# Nanobody mutations at the interface with YbaZ

The target is the DNA base-flipping protein YbaZ from Ventosimonas gracilis, or possibly one domain of it. The site is an arginine-rich surface of helices and adjoining loops. All structures and binding outcomes described here come from computation, not experiment.

Target sequence: MLRDKPLSESQLNERHLRLYAALAQIPPGCVMSYGELAQQAGLGRAARWVGRVLAQLPDDSRLPWHRILRADGRLGLPADSPSARKQCERLRSEGVLVENGRVKGFKQDAP

Starting nanobody (VHH): QVQLVESGGGLVQAGGSLRLSCAASGRTFSLDEMGWFRQAQGKEREFVATIFVDDGEKYYTNSVKGRFTISRDDATNTVYLQMNSLKPEDTAIYYCAADEEDSDDFDLLGDGYDYWGQGTQVTVSS

Computed backbone of the complex, before any changes:
């Protein structure tokens, strides 16, 4: 049956659900910035909140957190961290060029 | 403008506790996020904990989960960091940081936070 709680925690979780739905729509080989993801999820200019949420996802999450970049195409994680290395590996397996912690061609040379 | 003043640092034995405070003053109504970073001697600044003003959501770096608790008092615009079970590795200068809602980018190292305090030293002796 439906929840019997008053309007509270489930209402706060709607932002997480919107974020996850938007994130799940990004196909392999495609990338997006934290700010763009926030906008697509209907969250406005909430890039830092998006980044905090994504950083807490389990390493083995099926959600494509690895496809999210800083606005200039850099990874949002420290360059020598295990998680940044994993992000690079997953992006490269999808055909995305990553050099020196930056995705090549991201938003720099739009057609 | 917003000013941030940290307090509560000091010397404590391993296993001990400290409570840091960060009082925000000025045009604080526009703040969306407040939190704590730390920098040990010779290392890069690292994220410790943050709290979002509107929904109270809290985020922690893995090394402090279960030991540190961030909280905020709306009435006084003060953010606290309760640090329990302190280890020598927690020794650092702790900085309060705050940001307005207009965030278009993310960096785990704190790039893009609008306001920073001067820092308070925490030293944990073995």

Residues are numbered sequentially along each chain, not by an antibody scheme. In the starting model, the nanobody's acidic CDR3 lies against target R45, R48 and R70, with its F106 packed among target Y34, R48, G51 and R52. CDR2 covers target W49 and R52.

All mutations are in the nanobody. Each mutant is built on and compared with the reference, the best design up to that point.

## The CDR2 edge and the middle of CDR3

D55S+Y113H improves predicted binding and becomes the reference. S55 gives up a salt bridge to target R15, and H113 loses the tyrosine's packing on target R48 and hydrogen bond to target R52. Meanwhile, nanobody E57 packs against target W49 and the Y60 backbone bonds to target Q56. CDR2 may be better seated, but neither mutation can be credited alone.

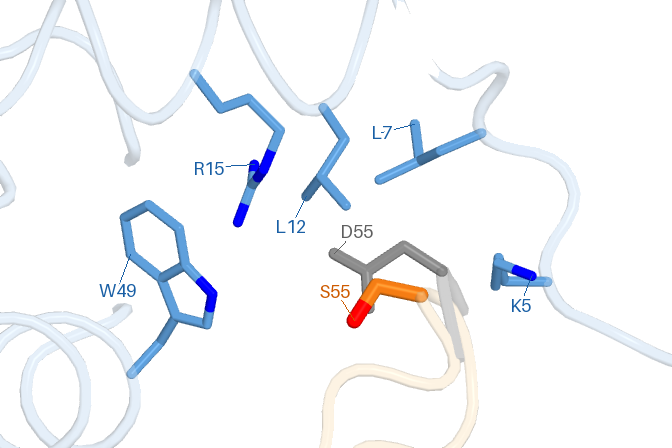
D55S near target L7, L12 and R15, with the old side chain gray, the new one orange and target residues blue. Here and below, any dashes link polar atoms that lie close in one sampled model; the discussion ignores those that don't recur across predictions.

D102N+S103F scores below the reference. N102 has no charge to pair with target R45. S103 had hydrogen-bonded to the backbone of the target's R45–R48 stretch, whereas F103 only rests against R45. A bulky ring probably keeps the two backbones apart.

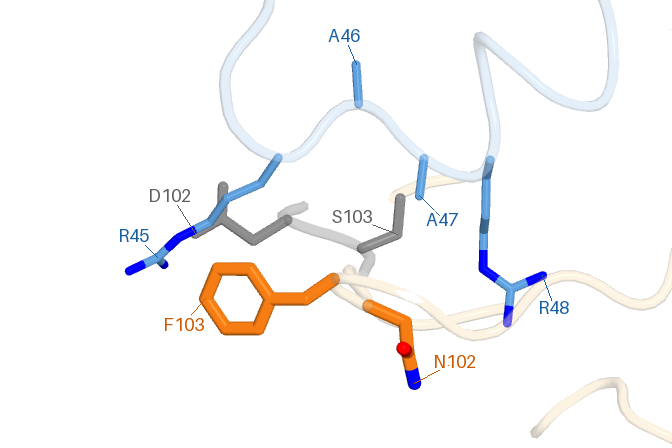
S103F and D102N beside target R45, A46, A47 and R48.

D105Q+F106R greatly reduces predicted binding, and the mutant cannot be placed reliably. It removes the aspartate that pairs with target R70 and bonds to the A71 backbone, along with the ring lodged among target Y34, R48, G51 and R52. An arginine there would plausibly be repelled by its basic neighbors.

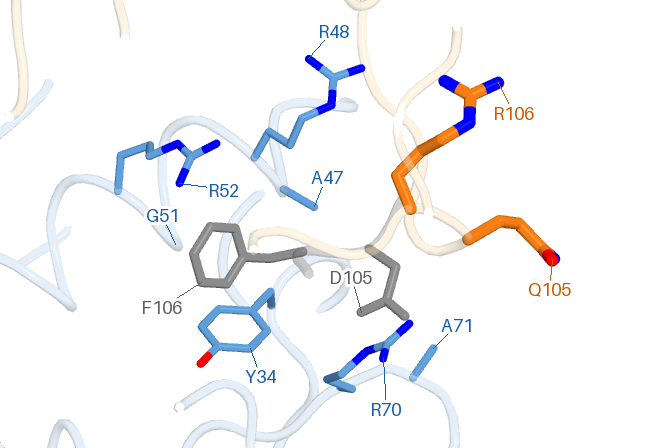
F106R and D105Q, overlaid on the earlier design's pose, with target Y34, R48, R52 and R70.

D102R+D104E is a poorer predicted binder. E104 preserves the salt bridge to target R45, but R102 replaces its own with contact between like charges, the likelier cause. The bond from nanobody Y60 to target Q56 also disappears.

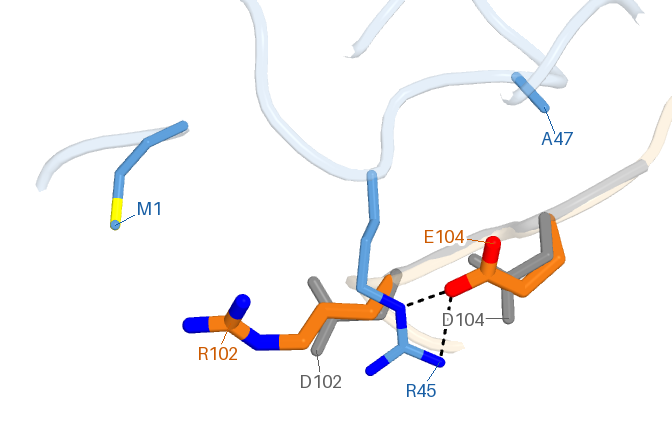
D104E and D102R next to target R45 and A47.

## The flanks of CDR3 and the CDR2 turn

F29S+L108E outperforms the reference in silico and replaces it. Neither residue at position 29 makes lasting contact with the target. E108 still lies against target P78 and restores a backbone hydrogen bond to G76 seen in the starting design. Extra negative charge may suit this basic surface, although L108E is not tested alone.

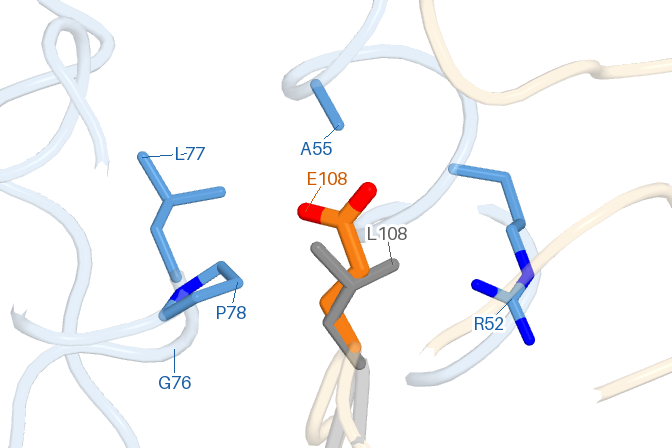
L108E with target R52, G76, L77 and P78.

D104T+H113N leaves predicted binding essentially unchanged and is not kept. Nanobody positions 104 and 102 both lose their salt bridges to target R45, and S103 loses its bond to target A46. N113, like the histidine, only grazes the target. The contacts do not explain why these losses cost so little.

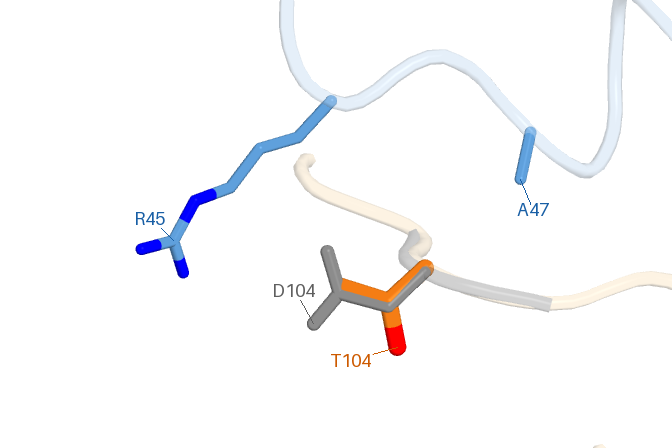
D104T beside target R45 and A47.

With D32E+E57L+E100Q+S103V, predicted affinity is much lower and no dependable complex emerges. Leucine cannot reproduce E57's hydrogen bonds to target H16 and W49, nor valine the hydroxyl bonds of S103 to the target backbone. D32 had only brushed target R48, and E100 had bonded to it through the backbone. Positions 57 and 103 are thus the likelier culprits.

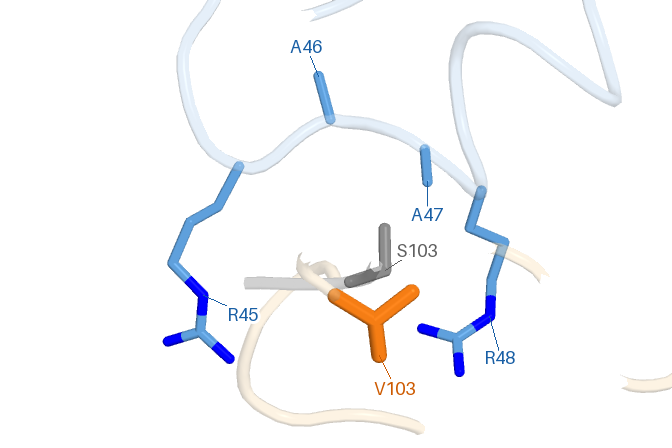
S103V against target R45, A46, A47 and R48.

D54R scores level with the reference, which stays in place. The backbone hydrogen bond to target L7 survives the charge reversal. The arginine adds packing on target R3 and L7 but approaches the positive R15, while nanobody F106 loses its backbone bond to target R70. These effects may cancel.

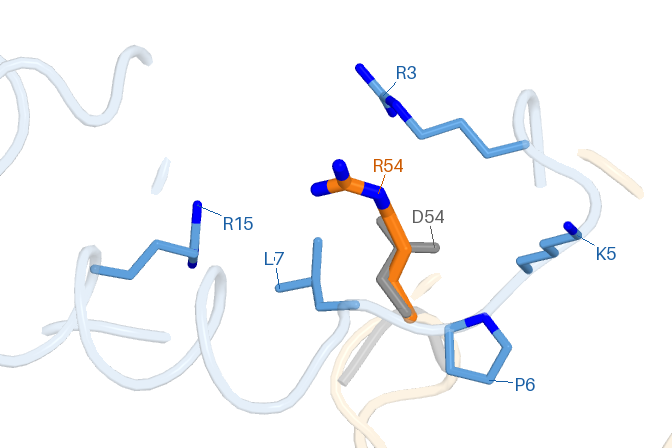
D54R among target R3, K5, L7 and R15.

## The target's Y34–R52 pocket and its surroundings

D102K+F106Y underperforms in silico. K102 puts a positive charge next to target R45, where aspartate formed a salt bridge. Y106 keeps the phenylalanine's packing but not its backbone bond to target R70. Repulsion is a plausible cause, though the added hydroxyl may contribute.

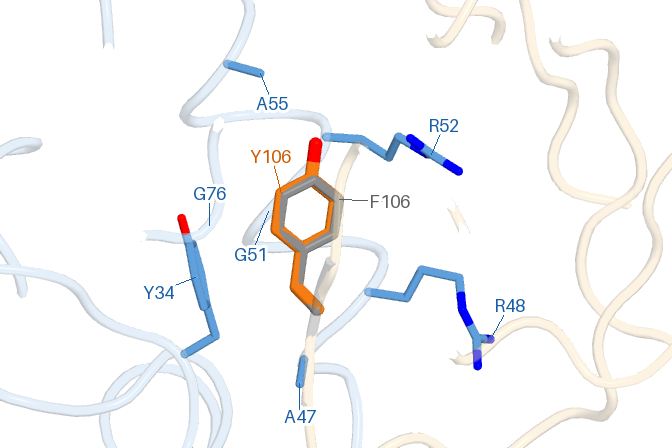
F106Y among target Y34, R48, G51 and R52.

V53L+D54R+D111E+H113F has higher predicted affinity and becomes the reference. L53 reaches target L2, R54 retains the backbone bond to target L7, and the longer E111 forms a salt bridge with target R70. F113 packs against target R48, whose flat guanidinium group suits an aromatic partner. Nanobody E108 also pairs with target R52, and G112 bonds to R48, although D99 and S103 lose packing there. Since D54R alone made little difference, the gain probably involves the other mutations.

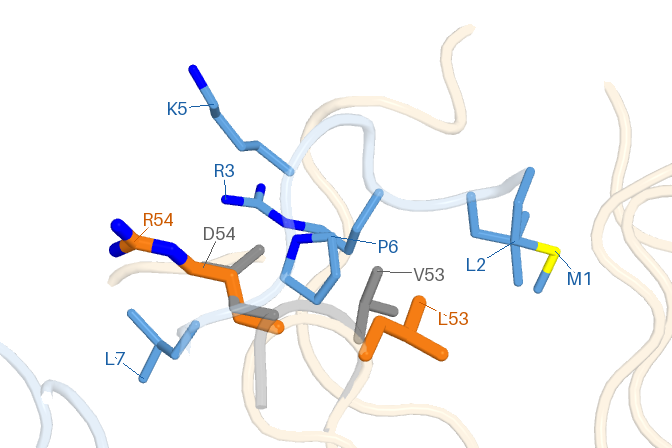
D54R and V53L beside target L2, R3 and L7.

R54L+S103Q+F106Y+D107E scores far below the reference. L54 keeps the bond to target L7, and Y106 stays in the pocket and bonds to target R52 and R70. However, Q103 loses the serine's hydrogen bonds to the target's R45–R48 stretch, and E107 no longer pairs with target R70. Nanobody D102 and E108 lose salt bridges too. CDR3 appears to loosen, which new CDR1 contacts with the target's N-terminus do not offset.

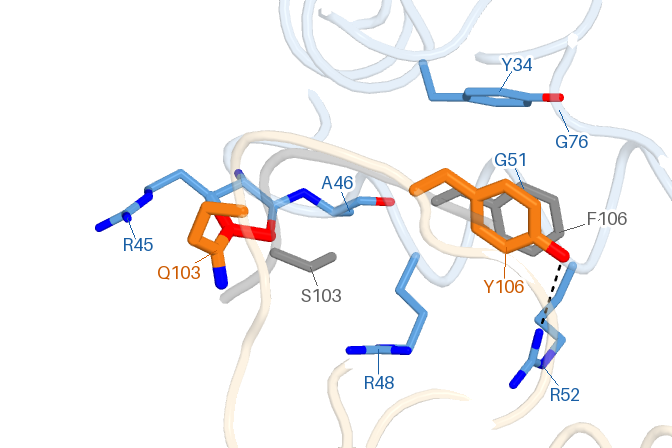
F106Y and S103Q with target Y34, R45, R48 and R52.

L109N greatly improves predicted binding and is carried forward. The leucine had no stable contact, and the asparagine merely skims target P78. Nanobody F106 now also packs on target G76, D99 regains packing on R48, and E108 swaps its salt bridge to R52 for a backbone bond. Nanobody E33 loses its salt bridge to target R48, and D107 its packing on R70. These shifts do not explain so large a gain; asparagine may favor the bound shape of the loop.

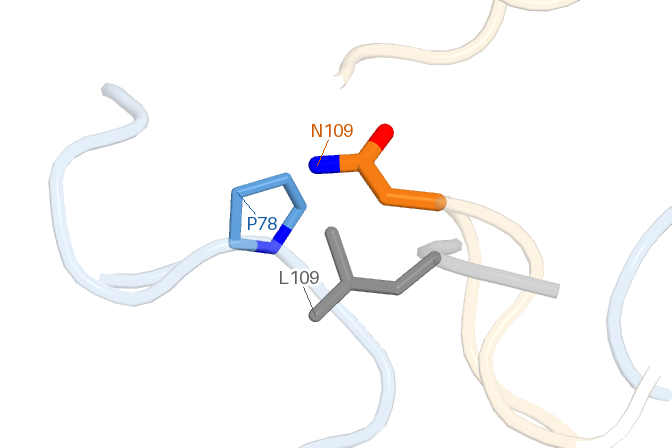
L109N near target P78.

E101G+F106W+N109K+G112D lowers predicted affinity. Position 101 remains marginal, and the larger W106 extends to target A55. K109 displaces the favorable asparagine and makes no lasting contact, while D112 loses the glycine's backbone bond to target R48. Nanobody E33 and E108 lose their bonds to target R52, despite gains in CDR2. The tryptophan may crowd the pocket, but its effect is not isolated.

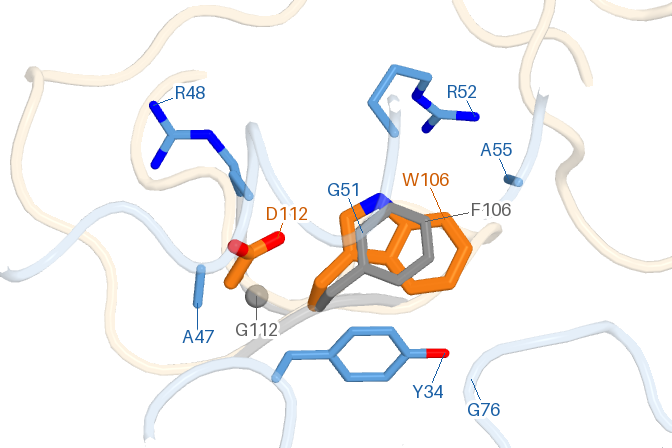
F106W and G112D with target Y34, R48, R52 and A55.

D104W+N109Y is a much poorer predicted binder. W104 trades the salt bridge to target R45 for packing, and Y109 only brushes target P78 and A79. Nanobody S103 and E108 lose backbone bonds to target A46 and R52, respectively. Threonine was tolerated at 104, so added bulk or the loss of N109 is a likelier explanation than charge.

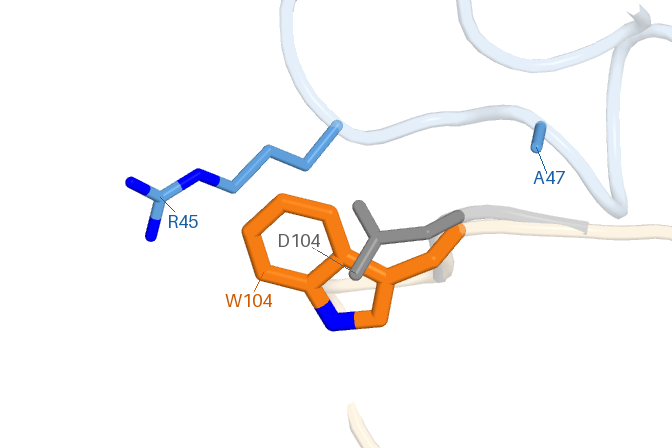
D104W beside target R45 and A47.

For S30V+F52M+F106L+G112I, predicted binding falls sharply and the pose is uncertain. Position 30 had no lasting contact, but nanobody F52 had packed on target R48, W49 and R52, and F106 had filled the pocket. Aliphatic replacements lack their flat faces, and isoleucine may distort the backbone where G112 bonded to target R48.

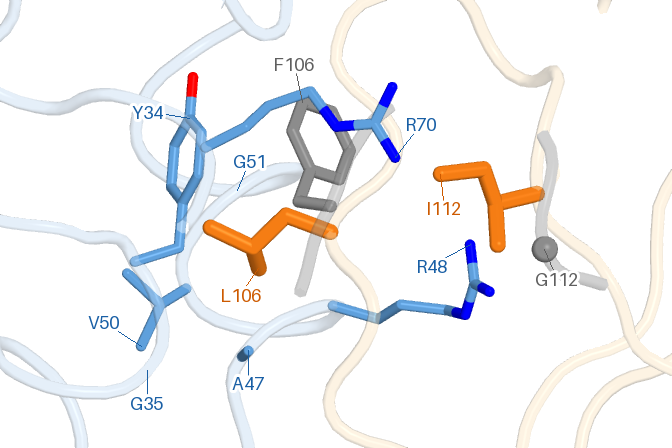
F106L and G112I, overlaid on the earlier design's pose, with target Y34, R48, G51 and R70.

## CDR1 and the target's W49 patch

S29N+L31V makes no clear difference to predicted binding and is not adopted. Both new residues come only lightly against the target's N-terminus, around L2 and R3. Nanobody R54 and S55 gain packing on target L7 and L12, while S103 loses its bond to target A46. These CDR1 positions seem peripheral.

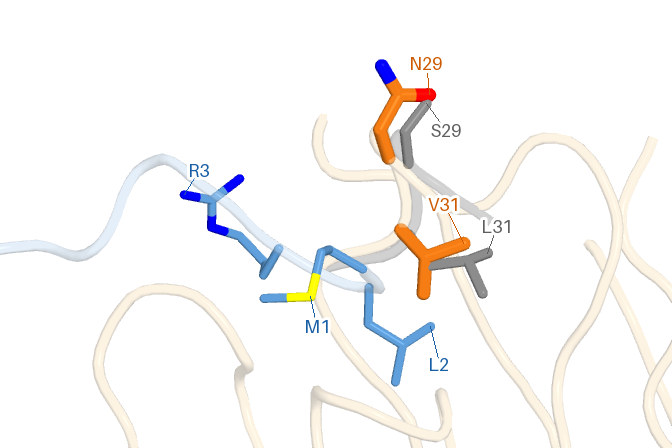
S29N and L31V near target M1, L2 and R3.

E57T+D99E scores below the reference. The shorter T57 still touches target L12 but no longer reaches H16 or W49. E99 packs on target R48 without forming a salt bridge, suggesting that length matters as well as charge. Nanobody E33 and E100 gain bonds to that arginine, while G112 loses its own.

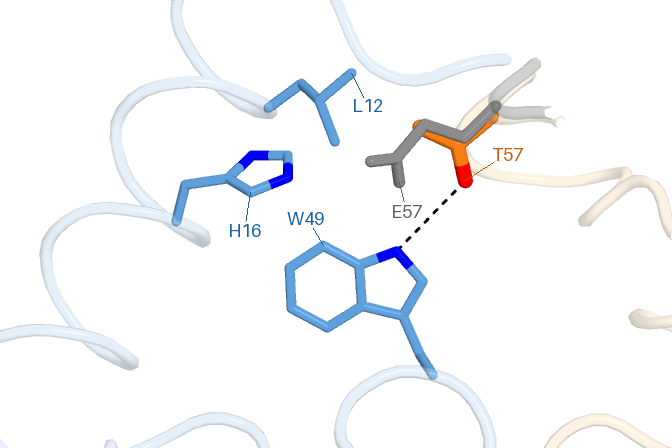
E57T with target L12, H16 and W49.

## The resulting complex

The best design is the reference established by L109N. It carries F29S+V53L+D54R+D55S+L108E+L109N+D111E+Y113F, has a confidently modelled interface, and is a far better predicted binder than the starting nanobody.

Its sequence: QVQLVESGGGLVQAGGSLRLSCAASGRTSSLDEMGWFRQAQGKEREFVATIFLRSGEKYYTNSVKGRFTISRDDATNTVYLQMNSLKPEDTAIYYCAADEEDSDDFDENGEGFDYWGQGTQVTVSS

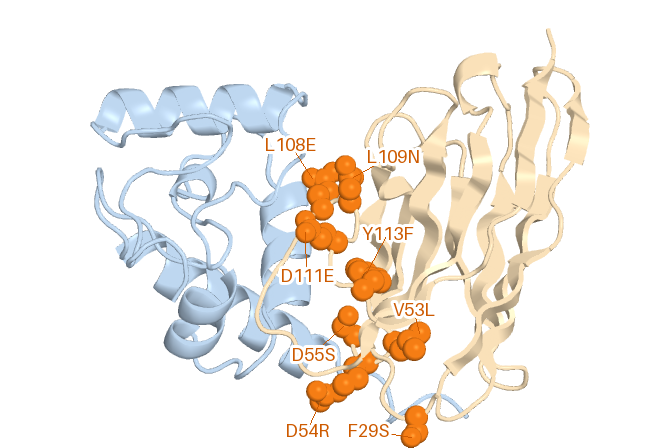
The whole final complex, with the target pale blue, the nanobody pale orange and side chains that differ from the start as orange spheres.

## What the target wants from a binder

The predictions favor an acidic CDR3 spread across the target's arginines. Nanobody D99 pairs with target R48, D102 and D104 with R45, D105 and D107 with R70, and E111 with R70 and R74. From CDR1, E33 pairs with target R52. Not every salt bridge appears essential, since the mutant containing T104 holds level.

They also favor aromatic rings against those arginines, with nanobody F106 in the pocket and F52, Y59 and F113 around target R48 and R52. Small residues suit the close backbone contacts at nanobody S103 and G112. Glutamate at 57 has the reach and polarity for target H16 and W49, and asparagine at 109 gives the clearest single gain despite little direct contact.

The models argue against positive charge at nanobody position 102, larger side chains at 103, 104 and 112, and replacing F106 or N109. Most of this evidence comes from combined mutations, so individual contributions remain inferred. Nanobody positions 29, 31 and 54 appear more tolerant of change.